Substitutions in a minibinder designed against YbgC

The target is the acyl-CoA thioester hydrolase YbgC from Pseudomonadota.

Target sequence: MTNTAHIANAHHQWQVRVYWEDTDAGGIVFYANYLKFFERARTEWLRTLGLQQAHMQQALGGMFVVSDTSVRYHRPSRLDDALQIYTELVVCGKATLTLKQSAWLDTDLVSEARIRIGWVNSHTLKPTRLPSALLDTLVNAPRT

Starting binder sequence: MEERLELPGLVIVRDGDWISIRHPFGDPEARRALRRALEARGLADEVEAIFASPPFAEAFERYLRIFDRLLRS

Backbone model:
Amino acid sequence: MTNTAHIANAHHQWQVRVYWEDTDAGGIVFYANYLKFFERARTEWLRTLGLQQAHMQQALGGMFVVSDTSVRYHRPSRLDDALQIYTELVVCGKATLTLKQSAWLDTDLVSEARIRIGWVNSHTLKPTRLPSALLDTLVNAPRT
Amino acid sequence: MEERLELPGLVIVRDGDWISIRHPFGDPEARRALRRALEARGLADEVEAIFASPPFAEAFERYLRIFDRLLRS
């Protein structure tokens, strides 16, 4: 139910192919690597909005950093699986974003997460407010 | 039932199938306090790795090892 609404409200979909490097000796994706998949998906979502991490550091002096992560693992995925990663912006604050992300193998939910990222000054790493142009871009981000 | 580890700058919660982590990410004071707390608990090996600024997925794995060592051992 909640995940059905999440997919319907998602801002971005990104496919990740599981490679050997993502798996443990049993050929199953190591649980922490789902966070890498979610991070790649967030990066590509931002890219669709014209927001590249390196360019933001150069132009705005800031970057996004994960502050909170809640994750749930439902079932394993394996080498060569093609996971569909959905990203939904659920809260857009003045200095933080809260995202819901999920990984699916076909119709099977593999993992889901609620992730808060904060905008920080790239030199001091102190939290700071999102520049207004960036905030406007995020608030107006299209859904898929 | 909720299992919770709270250290300066670090909160780790296991609640059912959920794992939640809040960690210091832009607060040098919180990072220093966490370092001291982990060192005091014999976890200097995890301190070095975590404070070398690894990707968050690697830090997450290490935070779970800390949780297990302090709450489940």

Every structure and effect described here is computed, and none rests on a binding measurement.

The first mutant combines Asp17→Glu, Arg22→Glu and Phe56→Ile. Its affinity is estimated to be far below that of the parent sequence, meaning the best design so far. Loop residue Glu17 keeps the salt bridge to target Arg72, but Glu22, on the binder's third strand, replaces a salt bridge to target Asp68 with like-charge repulsion. In the third helix, Phe56 rests against target Leu35, Val66 and Thr69, whereas the smaller Ile reaches only Val66.

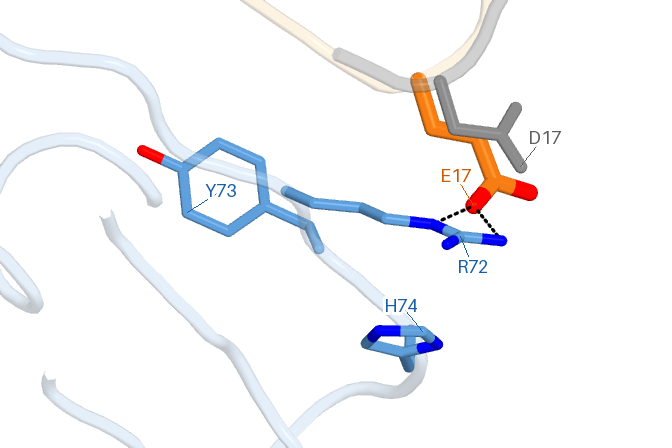
Asp17→Glu beside target Arg72, Tyr73 and His74, with the old side chain gray, the new one orange and the target's residues blue. The close-ups each come from a single predicted structure, whose polar contacts are dashed; the text goes by what most predictions agree on, which may be fewer bonds.

Asp17→Asn, Ile19→Val and Ser53→Ala are predicted to make the binder hold the target less tightly. Neutral Asn17 gives up the salt bridge to target Arg72 and gains hydrogen bonds to the backbone of target Tyr73. Val19 keeps the strand's backbone bond to target Val71, and position 53 has no stable contact either way. Binder Trp18 and Phe60 also lose some packing, so the cause is hard to place.

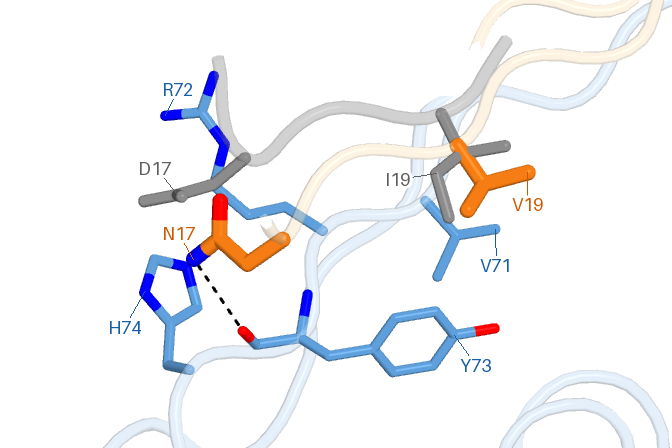
Asp17→Asn and Ile19→Val with target Val71, Arg72 and Tyr73.

The computed outcome of Ile19→Val, Phe56→Asp and Arg65→Glu is a large loss. Val19 again keeps its backbone bond, and Glu65 only grazes target Phe30. Asp56 retains none of the ring's contacts and is the likeliest culprit, since a short, charged side chain is a poor partner for target Leu35 and Val66.

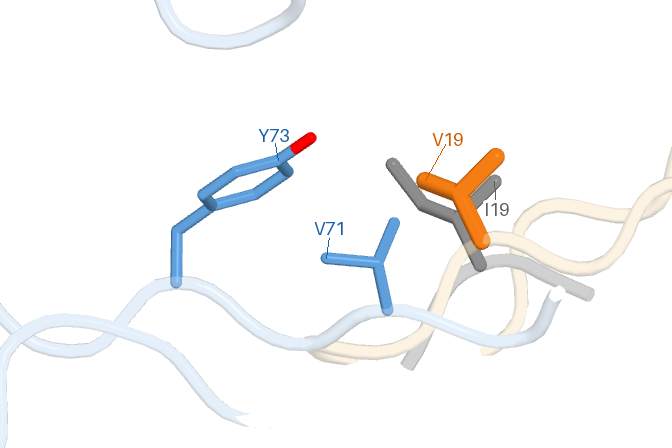
Ile19→Val with target Val71 and Tyr73.

For Ile19→Thr, Arg22→Asn and Leu64→Ile, the modelled result against the parent sequence is a loss. Thr19 preserves the backbone bond, and Ile64, in the third helix, still touches target Tyr31. Asn22 reaches target Asp68 with a hydrogen bond in place of a salt bridge, which may be a weaker attraction.

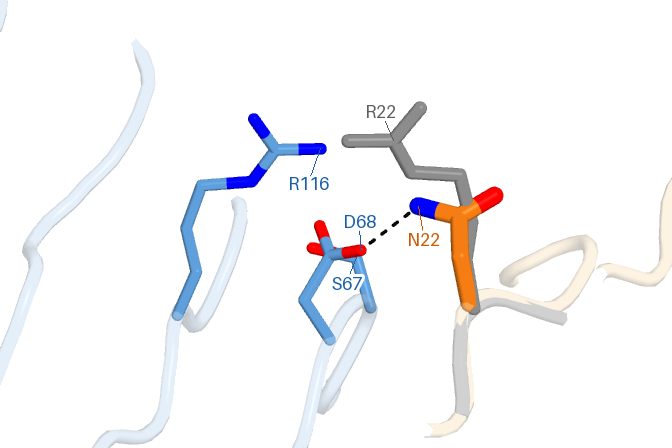
Arg22→Asn with target Ser67, Asp68 and Arg116.

The Asp17→Ala, Phe25→Leu and Phe56→Met mutant is expected to lose affinity. Ala17 cannot form the salt bridge to target Arg72. Leu25, in the loop after the third strand, keeps target Val65 and Ser67 and exchanges Val120 for Pro127. Met56 touches only target Val66, suggesting that a hydrophobic chain is no full replacement for the ring.

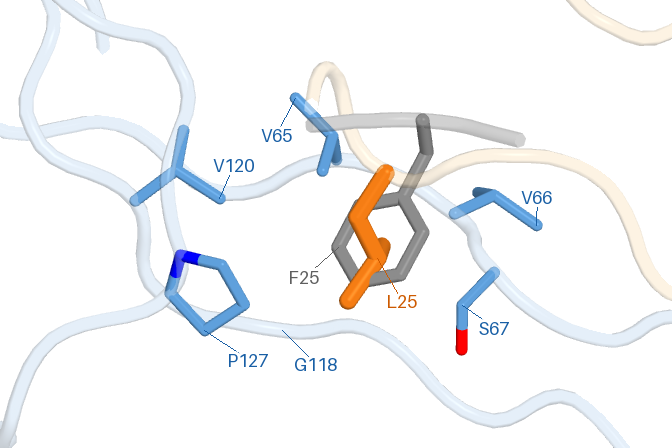
Phe25→Leu with target Val65, Ser67, Val120 and Pro127.

Trp18→Phe, Gly26→Ser and Phe56→Val seem, in the prediction, to diminish affinity. On the strand, Phe18 keeps target Ser70 and Arg72 but loses Val71 and Glu112. Ser26 settles against target Pro127, which Gly only brushed. Val56, like Ile and Met before it, gives up target Leu35 and Thr69.

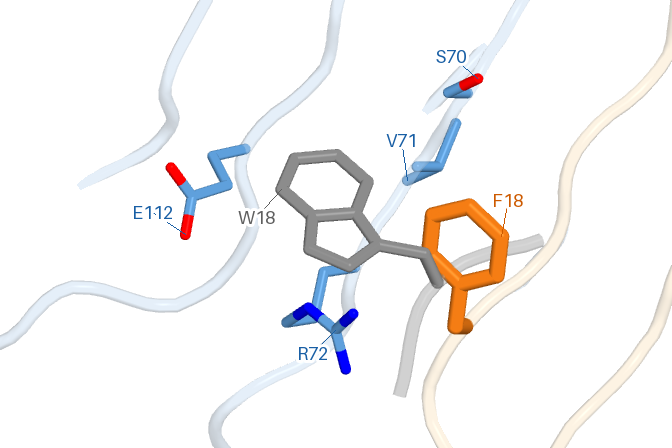
Trp18→Phe with target Ser70, Val71, Arg72 and Glu112.

With Ile21→Trp, Phe25→Glu and Asp27→Glu, estimated affinity is far lower than the parent sequence's. Trp21 keeps the strand's backbone bond to target Thr69 and adds packing on Leu35, Thr69 and Val71. However, binder Phe56 loses target Leu35 and Val66, perhaps crowded out by the indole. Glu25 abandons the largely hydrophobic patch that Phe covered, and Glu27 loses a faint touch on target Leu125.

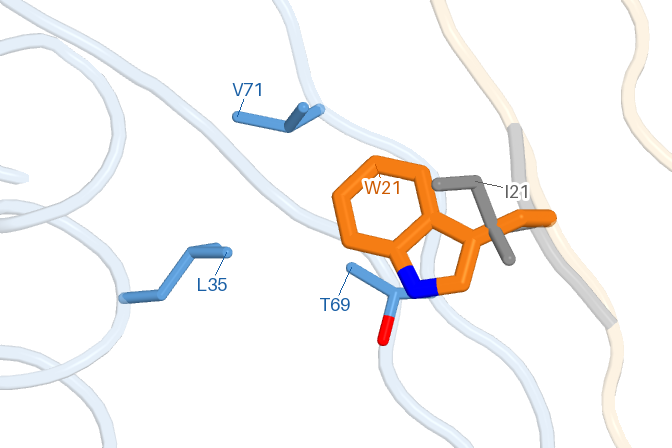
Ile21→Trp with target Leu35, Thr69 and Val71.

Put simply, Asp17→Pro, Ile21→Tyr and Phe60→Arg make the binder stick far less tightly in the model. No reliable bound arrangement emerges, so the new contacts are unknown. In the parent sequence, Phe60 of the third helix lies against target Tyr31, Leu35 and Val71, where a charge would plausibly be costly. Pro17 also removes a salt bridge, and Tyr21 adds bulk to the strand.

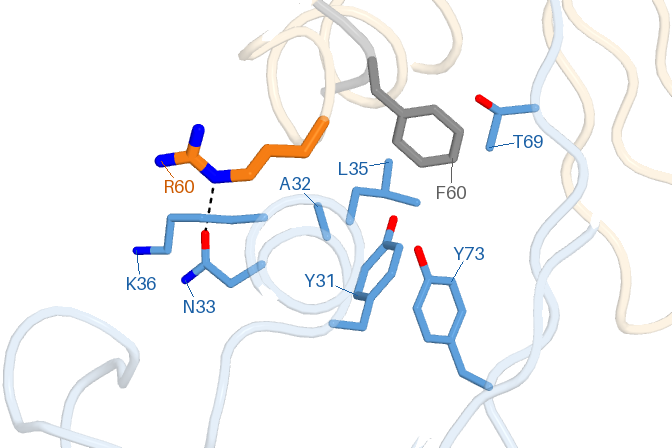
Phe60→Arg with target Tyr31, Leu35 and Lys36.

For Asp17→Ala, Ile21→Asp and Glu61→Arg, the predicted effect on engagement is a large loss. Again the binder cannot be placed with confidence. Ala17 removes the charge that paired with target Arg72, Asp21 puts a charge at a hydrophobic strand position, and Arg61 reverses the charge of a helix residue that touched target Phe30. Any of these could contribute.

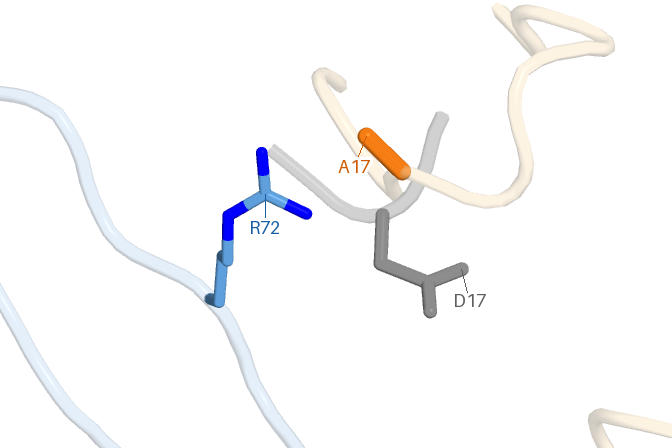
Asp17→Ala with target Arg72.

Compared with the parent sequence, Asp17→Asn, Trp18→Arg and Leu64→Met give a computed gain in binding. Asn17 again hydrogen-bonds to the backbone of target Tyr73. Met64 stays on target Tyr31, which binder Ile19 now also touches. Arg18 packs less widely than Trp and sits near the like charge of target Arg72, so its contacts do not explain the gain. Asn17 has also appeared in a weaker mutant, so the credit belongs to the combination, which becomes the parent sequence.

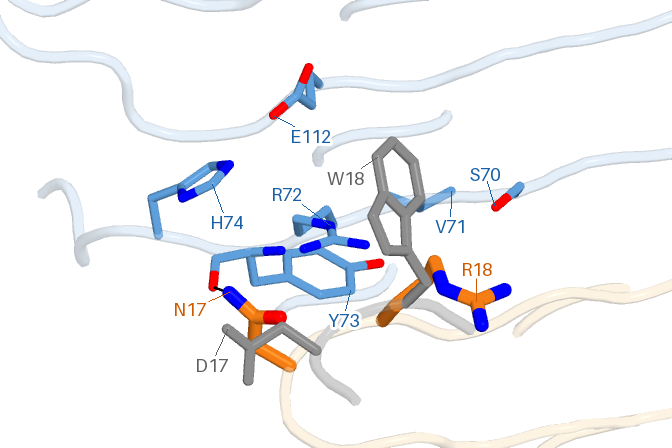
Trp18→Arg and Asp17→Asn with target Ser70, Arg72, Tyr73 and Glu112.

The Asn17→Ser, Phe25→Leu and Phe60→Val mutant is predicted to lose much affinity. Ser17 keeps the hydrogen bonds to target Tyr73 but not the packing, and Leu25 loses target Pro127. Val60 holds only target Leu35, where Phe also covered Tyr31 and Ala32, and neighbouring Phe56 slips off Leu35. A new salt bridge from binder Glu61 to target Lys36 apparently cannot compensate.

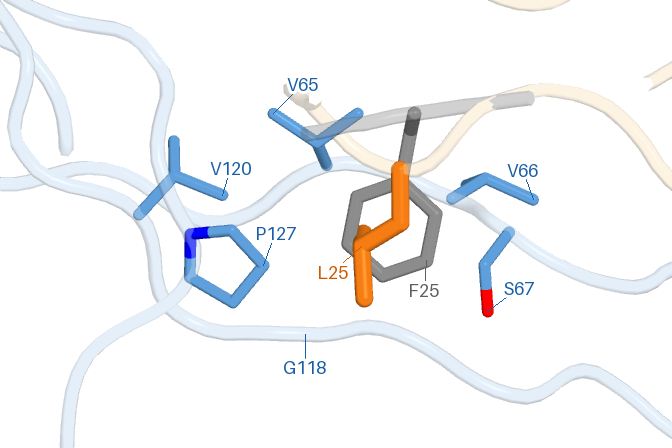
Phe25→Leu with target Val65, Gly118, Val120 and Pro127.

Asn17→Asp, Phe25→Leu and Phe60→Leu appear to diminish modelled affinity sharply. Asp17 restores the salt bridge to target Arg72, but Leu25 now makes only glancing contact. Leu60 behaves like Val, keeping just target Leu35 while binder Phe56 loses that residue. The two rings may therefore support each other.

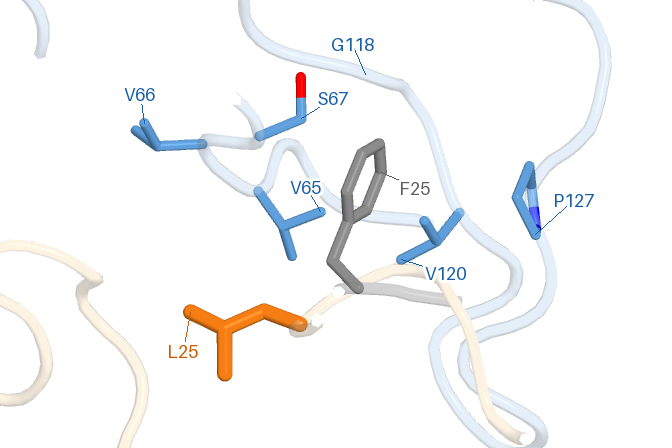
Phe25→Leu with target Val65, Val66 and Val120.

The affinity of the Phe25→Ile, Glu48→Ala and Pro55→Arg mutant is estimated to exceed that of the parent sequence. Arg55, in the loop before the third helix, forms a salt bridge with target Glu39 where Pro had no steady contact, a plausible source of the gain. Ile25 covers less than Phe, keeping target Val65 and Ser67, while binder Pro28 and Pro54 pick up target Lys126 and Met63. Position 48 stays off the interface. All three substitutions are carried forward.

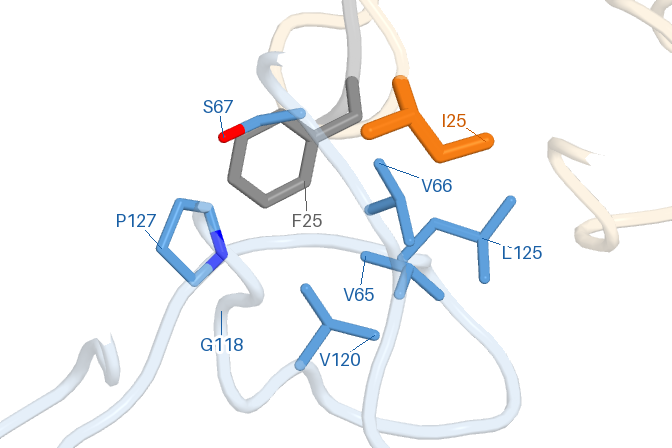
Phe25→Ile with target Val65, Ser67, Val120 and Pro127.

Ile19→Val, Glu61→Arg and Met64→Phe are expected to loosen the binder's hold greatly. Val19, one carbon smaller, no longer reaches target Tyr31, although Phe64 still does. Arg61 loses target Phe30, and the salt bridge from binder Arg55 to target Glu39 disappears, hinting that the helix has shifted.

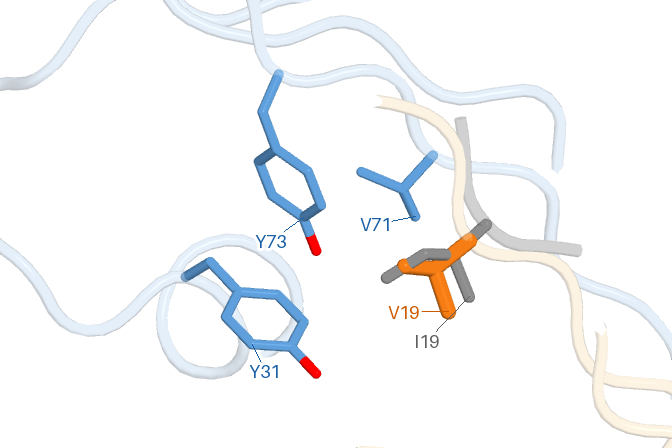
Ile19→Val with target Tyr31, Val71 and Tyr73.

The computed outcome of Met1→Gly, Ile21→Val and Gly26→Pro is weaker engagement. Position 1 makes no lasting contact, and Val21 keeps the backbone bond to target Thr69. Pro26 gains packing on target Val65 and Leu125, but binder Pro28 loses target Lys126. Proline may constrain the loop awkwardly, though the contacts leave this open.

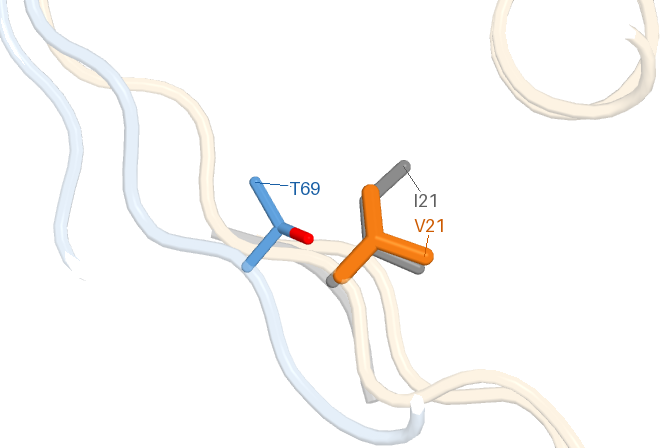
Ile21→Val with target Thr69.

Against the parent sequence, Phe56→Tyr, Phe60→Tyr and Glu61→Asp are a large predicted loss. Tyr56 makes no stable contact, and Tyr60 keeps target Ala32 and Leu35 but loses Tyr31 and Val71. Asp61 still touches target Phe30. Each Tyr adds only a hydroxyl, so this hydrophobic surface seems to leave little room for extra length or polarity.

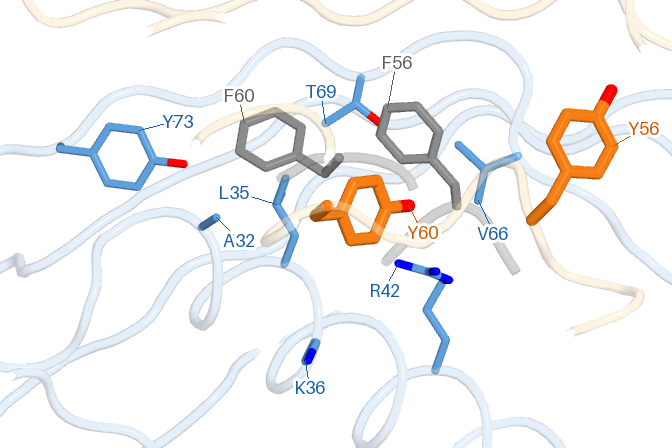
Phe60→Tyr and Phe56→Tyr with target Ala32, Leu35, Val66 and Thr69.

The Ile21→Val, His23→Asn and Arg62→His mutant is expected to gain affinity. At the end of the strand, Asn23 keeps the contacts His made with target Val66 and Ser67 and adds a hydrogen bond to the Ser67 backbone, for which its small amide seems well suited. Val21 keeps its backbone bond, and position 62 has no steady contact before or after. Since Val21 also occurs in a weaker mutant, Asn23 is the likelier contributor. This mutant becomes the parent sequence.

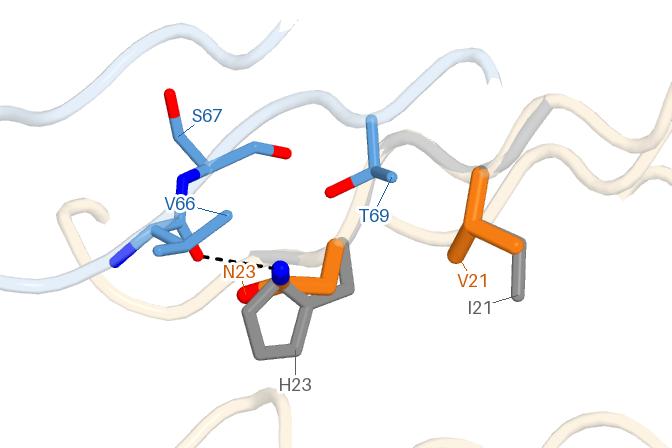
His23→Asn and Ile21→Val with target Val66, Ser67 and Thr69.

Val21→Tyr, Arg55→Pro and Phe60→Tyr seem to cut predicted affinity steeply. Tyr21 adds packing on target Thr69, but binder Asn23 loses its extra hydrogen bond. Pro55 trades the salt bridge to target Glu39 for contact with Met63 and Leu125. Tyr60 hydrogen-bonds to the backbone of target Leu35 and Lys36 while leaving Tyr31 and Ala32. New contacts can evidently come at the expense of more useful ones.

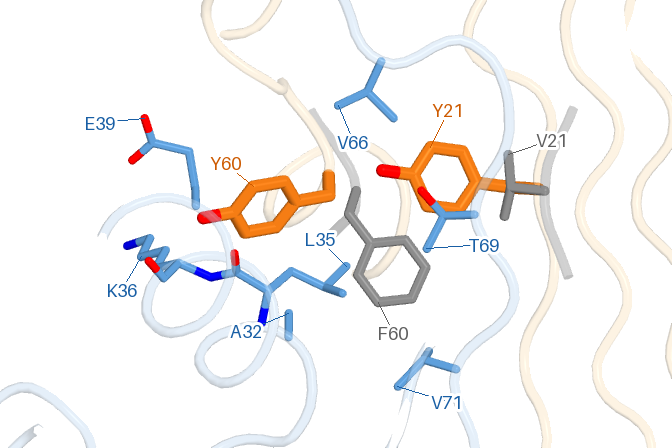
Phe60→Tyr and Val21→Tyr with target Ala32, Leu35, Lys36 and Thr69.

With Asn23→His, Ile25→Phe and Leu43→Phe, affinity is estimated to fall below that of the parent sequence. His23 gives up the extra bond to the backbone of target Ser67, and Phe25 touches target Val65 but not Ser67. Position 43 remains off the interface. This supports Asn23 and Ile25 without separating their effects.

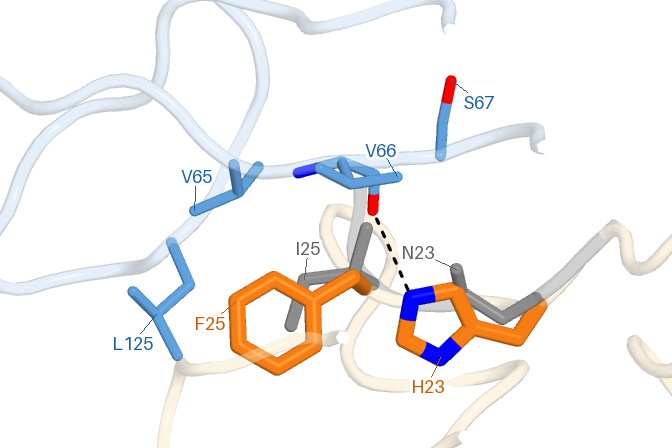
Ile25→Phe and Asn23→His with target Val65, Val66 and Ser67.

The best design overall is the mutant that introduces Ile21→Val, His23→Asn and Arg62→His, and it also inherits Asn17, Arg18, Ile25, Ala48, Arg55 and Met64. It has a confidently modelled interface and is predicted to bind far better than the starting design.

Final binder sequence: MEERLELPGLVIVRDGNRISVRNPIGDPEARRALRRALEARGLADEVAAIFASPRFAEAFEHYMRIFDRLLRS

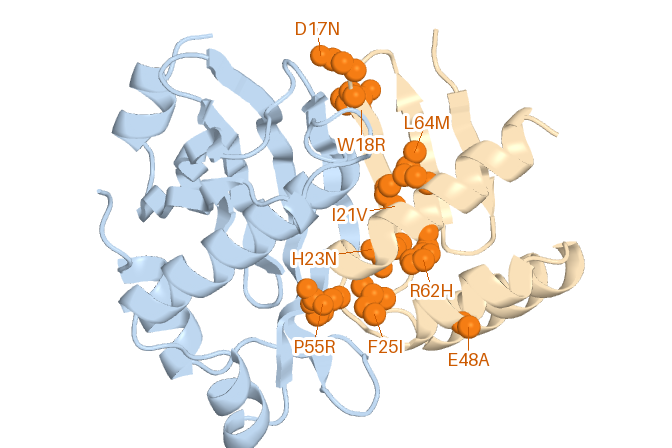
The whole final complex, with the target pale blue, the binder pale orange and the side chains that differ from the start as orange spheres.

The predictions favor a binder that pairs a strand with the target's strand, through backbone bonds from binder positions 17, 19, 21 and 23 to target Tyr73, Val71, Thr69 and Ser67. They favor Asn at both ends of this stretch, Ile19 against target Tyr31, a compact hydrophobic residue at 21, and Ile25 against target Val65 and Ser67. Arg22 and Arg55 suit the target's acidic Asp68 and Glu39.

On the helix, they favor Phe56 against target Leu35, Val66 and Thr69, and Phe60 against target Tyr31, Ala32 and Leu35, with Glu61 on target Phe30 and Met64 on target Tyr31. Every mutant that replaces either Phe fares worse, even with Tyr. The predictions also disfavor bulky rings at 21, acidic residues at 21, 22 or 25, and Arg at 61. Because the substitutions come in groups, these preferences are inferences, and the best supported is to keep both helix phenylalanines.